Scientist: The target is an archaeal SET domain-containing protein: MTRDVVIKDAGEKGKGLFANRDFKKGEIILYVDLSNIKKRYTLKEIEESGIDSEHWEYVGYGKYVLDSSPLSYVNHSCDPNAYVEFKKLTERYLIALKPIKKGEEITKDYTLEAVDQIDNETWILKCKCGSKNCRRRVTGDFFKLPKKIQKEKLPYLPTWVRRKYRDRIEKLEKDY

The starting design is a 64-residue minibinder: MSTIEFEIEKVEGGEYTVTIRRDGRVVDVRRFKNLADLRRFLIKRAIRHGSLSLALKFLRLLRR

Where do they meet?

Colleague: The binder's first strand pairs with the target strand around Thr122 and Ile124. Its two helices cover target Trp123, Leu125, Tyr110 and Leu43, and reach acidic residues such as Asp52, Glu54 and Glu121. All structures and binding effects here are computed estimates, still to be checked by experiment.

Scientist: What does the mutant with E7A and R63M do?

Colleague: Predicted affinity holds steady, so the parent sequence, our running best, stays. Binder Glu7, on the first strand, gives up a salt bridge to target Arg137. Near the C-terminus, Met63 rests against target Glu54, without arginine's salt bridge or its contacts with target Lys13. Those links appear dispensable.

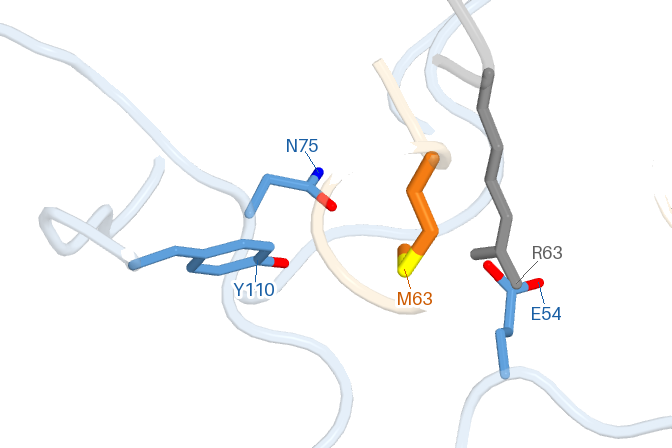
R63M near target Glu54, Asn75 and Tyr110, with the old binder overlaid on the new pose, the old side chain gray, the new one orange and target residues blue. Throughout, dashed lines are the polar contacts of just the one model drawn; the description keeps to bonds found in a majority of the models.

Scientist: And S53P, in the loop between the helices?

Colleague: It is expected to enhance affinity and joins the parent sequence. Proline touches target Trp123 as serine does, and binder His49 gains contact with target Ile118. Proline's ring may steady the turn into the second helix.

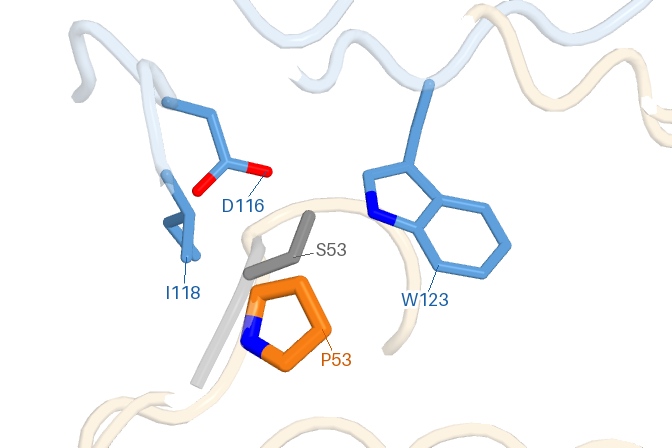
S53P with target Asp116, Ile118 and Trp123.

Scientist: What about S2N, near the N-terminus?

Colleague: Predicted affinity is essentially unchanged, so we leave it out. Serine only grazes target Asn120. Binder Asn2 makes a backbone hydrogen bond there, but binder Met1 loses its contact, perhaps an even trade.

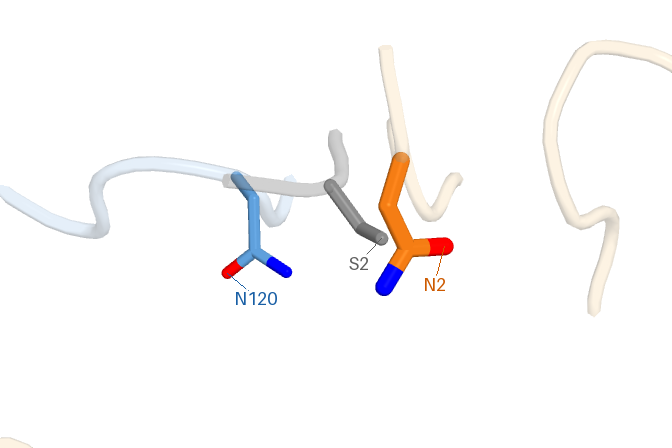
S2N with target Asn120.

Scientist: Next, F58M and L59M, in the second helix?

Colleague: By the model, this mutant is about as likely to bind, and the parent sequence stands. Like phenylalanine, binder Met58 lies against target Tyr110, Leu125 and Val138, so a long, flexible hydrophobic chain seems able to fill that space. Binder position 59 merely brushes target Leu125 either way.

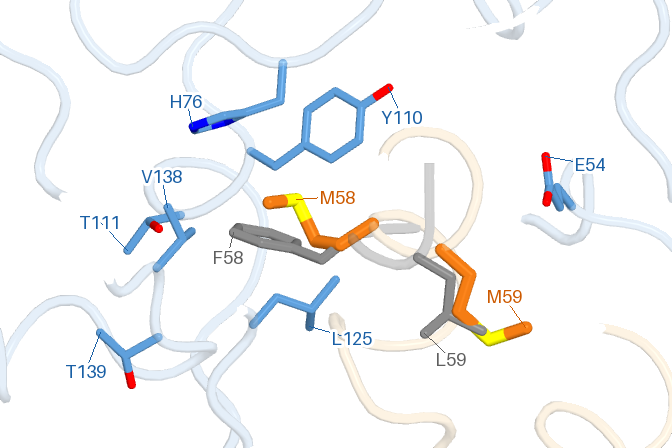
F58M and L59M with target Glu54, Tyr110, Leu125 and Val138.

Scientist: How does R39H fare, in the first helix?

Colleague: Predicted affinity decreases, so arginine stays. Binder Arg39 forms salt bridges with target Asp52 and Glu54. Histidine still touches Asp52 but, being shorter and mostly neutral, makes neither bridge, which probably explains the cost.

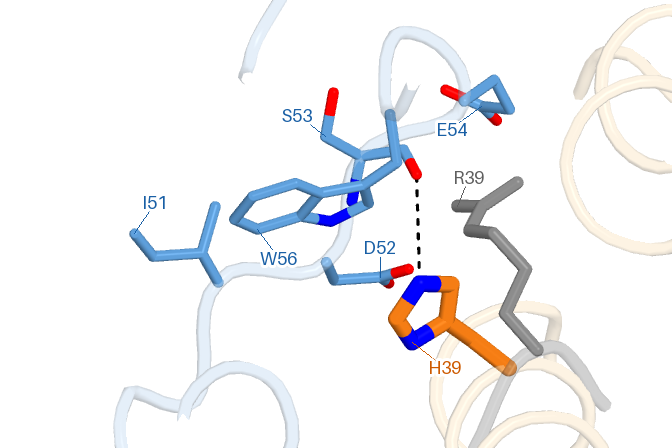
R39H with target Asp52, Glu54 and Trp56.

Scientist: And R39L with A55T, a swap in each helix?

Colleague: The pair is expected to reduce affinity and is dropped. Binder Leu39 abandons those salt bridges for contact with target Ile46. Binder position 55 moves from target Trp123 to Ala114, Gly140 and Asp116, hydrogen bonding to the last. The lost charge fits the histidine result, though either swap could contribute.

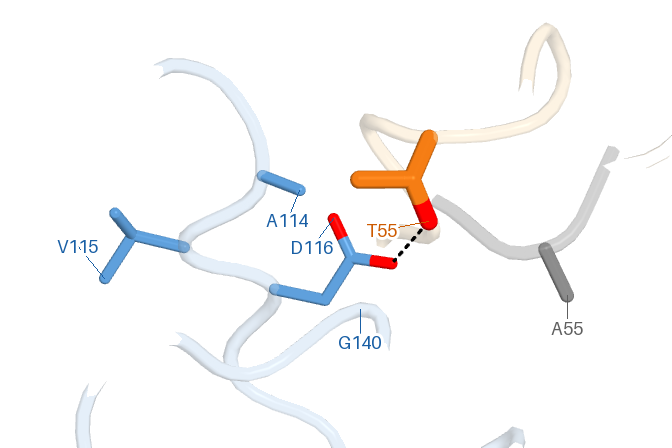
A55T with target Ala114, Asp116 and Gly140, the old binder overlaid on the new pose.

Scientist: What of L54E and L59F, in the second helix?

Colleague: This mutant is less likely to bind, by the model, and is set aside. Binder Leu54 nestles against target Ala114, Asp116 and Gly140, whereas glutamate loses that packing and puts a negative charge near Asp116. Binder Phe59 reaches target Trp56. Repulsion is plausible, but the swaps aren't separated.

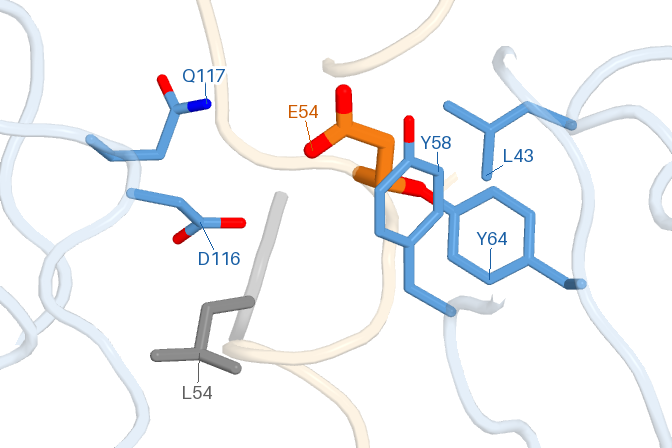
L54E with target Tyr58, Asp116 and Gln117, the old binder overlaid on the new pose.

Scientist: Then E5R in the first strand, with I43N in the first helix?

Colleague: Predicted affinity decreases sharply, and neither is kept. Binder position 5 trades packing on target Ile124 for a salt bridge to target Glu121, while nearing positive target Lys144. Polar Asn43 in the binder loses isoleucine's contacts with target Ile46 and Glu47. Binder Ile4 also loses its backbone bonds to target Asn120 and Thr122, so both strand pairing and helix packing may suffer.

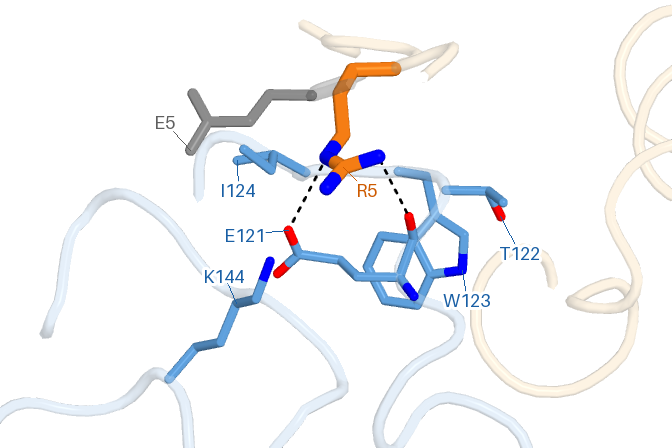
E5R with target Glu121, Ile124 and Lys144.

Scientist: What does R60T do, in the second helix?

Colleague: It is expected to reduce affinity, so we retain arginine. Binder Arg60 makes a salt bridge with target Glu54 and hydrogen bonds to target His55, Tyr110 and the backbone of Ser72 and Val74. Threonine only touches Glu54, presumably lacking the reach and charge for that network.

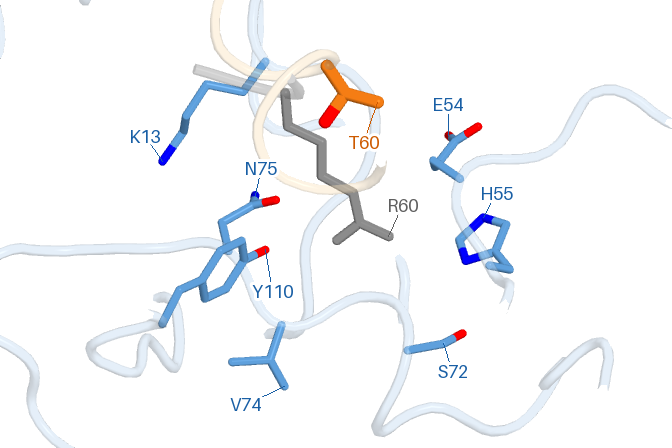
R60T with target Glu54, His55, Ser72, Val74 and Tyr110.

Scientist: And R64H, at the C-terminus?

Colleague: Predicted affinity stays about level, as does the parent sequence. Histidine keeps arginine's contacts with target Lys13 and Lys128, removes the like-charge pairing with Lys13, and hydrogen bonds to the target backbone at Lys128 and Cys129. These apparent gains may count for little on a mobile chain end.

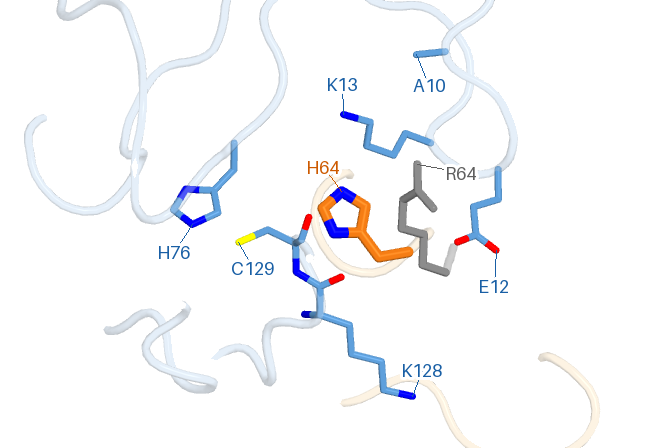
R64H with target Lys13, Lys128 and Cys129.

Scientist: How about L42I, in the first helix?

Colleague: Predicted affinity increases, and the swap enters the parent sequence. Both side chains lean on target Trp123, while binder Glu5 gains a salt bridge to target Arg137. Isoleucine's branching may seat the helix differently, but the contacts offer no clear explanation.

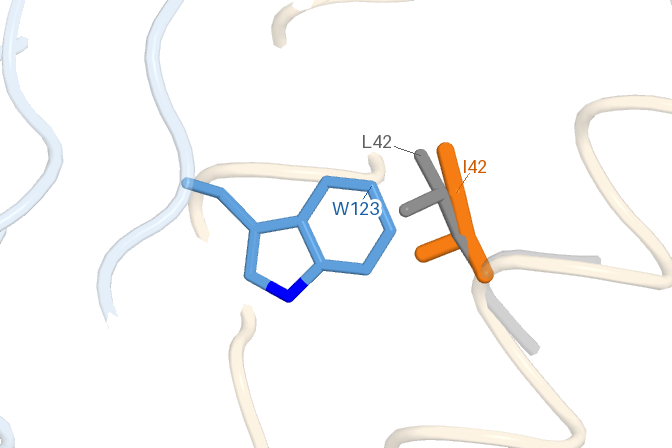
L42I with target Trp123.

Scientist: Back in the loop, what about P53M?

Colleague: The model makes this mutant less likely to bind, so proline remains. Binder Pro53 now touches target Tyr58, and methionine extends that to target Trp56, Glu57 and Tyr64. Since both serine and methionine trail proline, backbone restraint may matter more here than contact area.

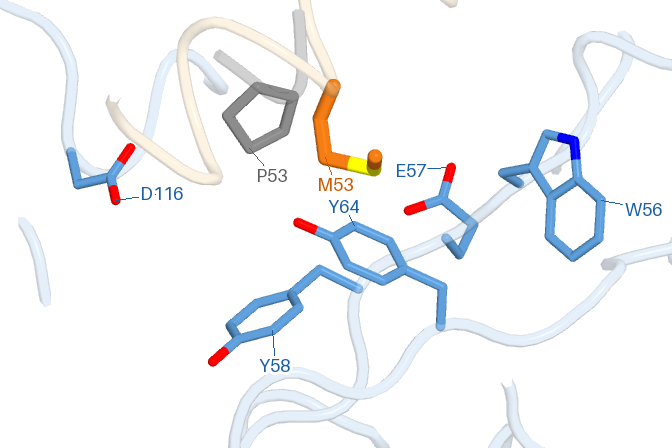
P53M with target Trp56, Glu57, Tyr58 and Tyr64.

Scientist: And L52P in that loop, with F58L in the second helix?

Colleague: Together they are expected to reduce affinity and aren't adopted. Binder position 52 shifts from target Trp123 to Asp116. Binder Leu58 keeps target Trp123 and Leu125 but loses phenylalanine's contacts with Tyr110, Ile124 and Val138. Leucine may underfill the pocket, though the added proline could also be responsible.

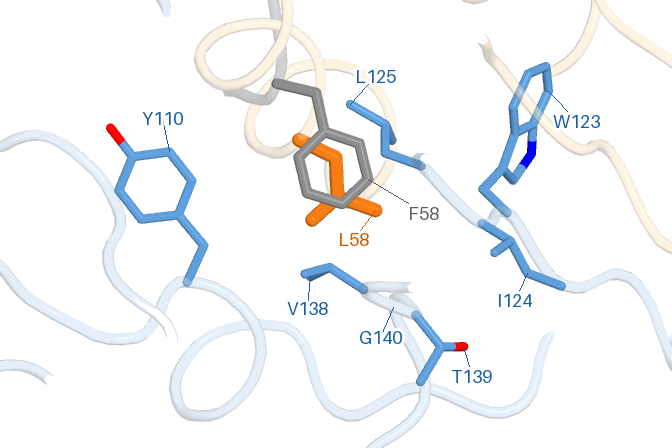
F58L with target Tyr110, Trp123, Leu125 and Val138.

Scientist: What happens with R45I, in the first helix?

Colleague: Predicted affinity decreases, and the parent sequence stands. Isoleucine preserves arginine's packing on target Trp123 but cannot form its salt bridge to target Glu121. This spot seems to need a charged tip as well as a hydrocarbon stem.

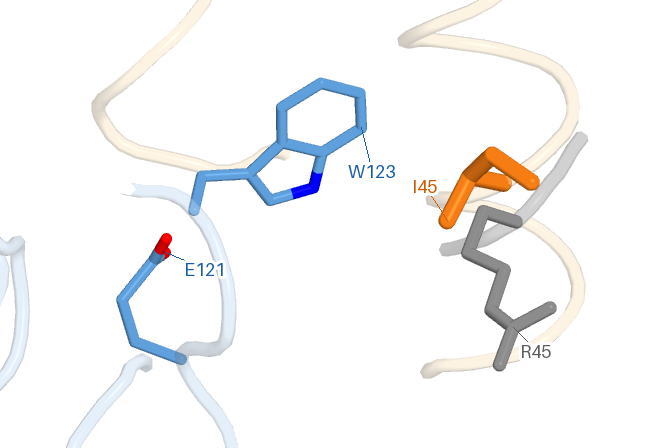
R45I with target Glu121 and Trp123.

Scientist: What about L54P and F58I, in the second helix?

Colleague: That mutant is less likely to bind, by the model, so both are discarded. Binder Pro54 keeps target Ala114 but loses leucine's contacts with Tyr110 and Gly140. Binder Ile58 keeps target Tyr110, Leu125 and Val138 but loses Trp123 and Ile124. Thinner packing at either position could explain it.

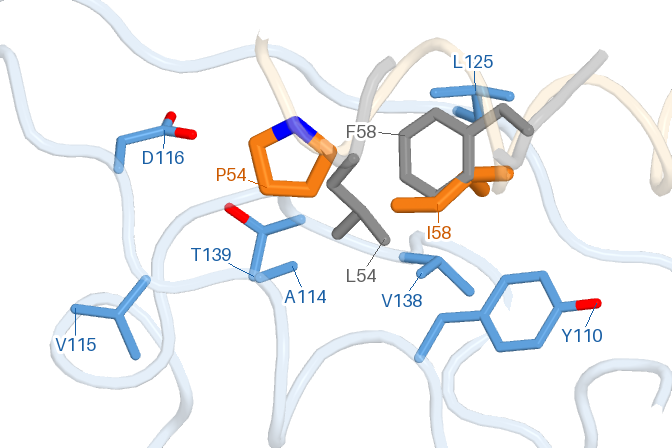
L54P and F58I with target Tyr110, Ala114, Leu125 and Val138.

Scientist: And F58L with L59F, in the same helix?

Colleague: They are expected to reduce affinity greatly and aren't carried forward. Of phenylalanine's partners, binder Leu58 retains only target Trp123. Binder Phe59 hardly reaches target Glu54, which leucine rests against. Shifting the aromatic ring along the helix seems to leave the pocket poorly filled, though each swap's share is unknown.

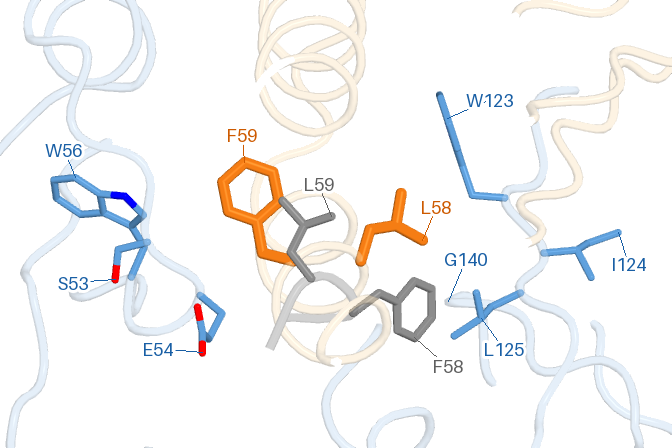
F58L and L59F with target Glu54, Trp123 and Leu125.

Scientist: How do F6N in the first strand and K44R in the first helix fare?

Colleague: Predicted affinity increases, and both join the parent sequence. Binder Asn6 keeps phenylalanine's strand pairing and Trp123 contact with the target, adding hydrogen bonds to target Glu121 and the Thr122 backbone. Binder Arg44 keeps lysine's salt bridge to target Glu47. The new bonds may help, but neither swap can be credited alone.

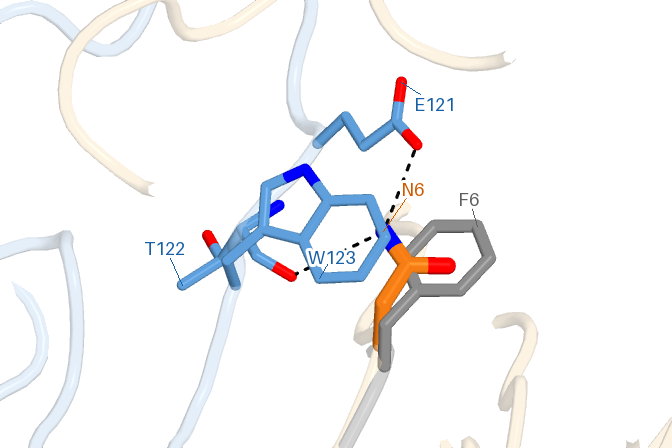
F6N with target Glu121, Thr122 and Trp123.

Scientist: Which design comes out best overall?

Colleague: The one carrying S53P, L42I, F6N and K44R, whose predicted affinity is far above the start's, with a confidently modelled interface: MSTIENEIEKVEGGEYTVTIRRDGRVVDVRRFKNLADLRRFIIRRAIRHGSLPLALKFLRLLRR

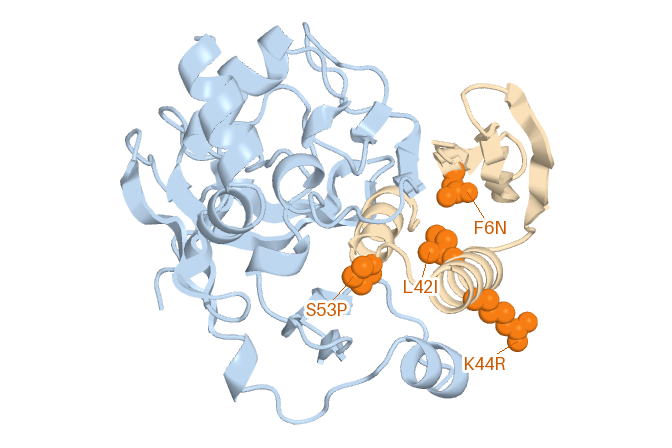
The final complex, with the target pale blue, the binder pale orange and side chains that differ from the start as orange spheres.

Scientist: So what does this target want from a binder?

Colleague: The predictions favor a binder strand, around positions 4 to 8, paired with the target's from Asn120 to Lys126, with room for a polar side chain at 6. They favor binder Ile42 against target Trp123, proline at 53, and phenylalanine, or perhaps methionine, at 58 against target Tyr110, Leu125 and Val138. Binder arginines at 39, 45 and 60 suit the target's acidic residues, including Asp52, Glu54 and Glu121, while the binder's ends look tolerant.

They argue against removing those arginines. More tentatively, since these swaps come in pairs, they disfavor leucine or isoleucine at binder position 58, phenylalanine at 59, and replacing the binder's hydrophobic Ile43 or Leu54, particularly with an acid beside target Asp116.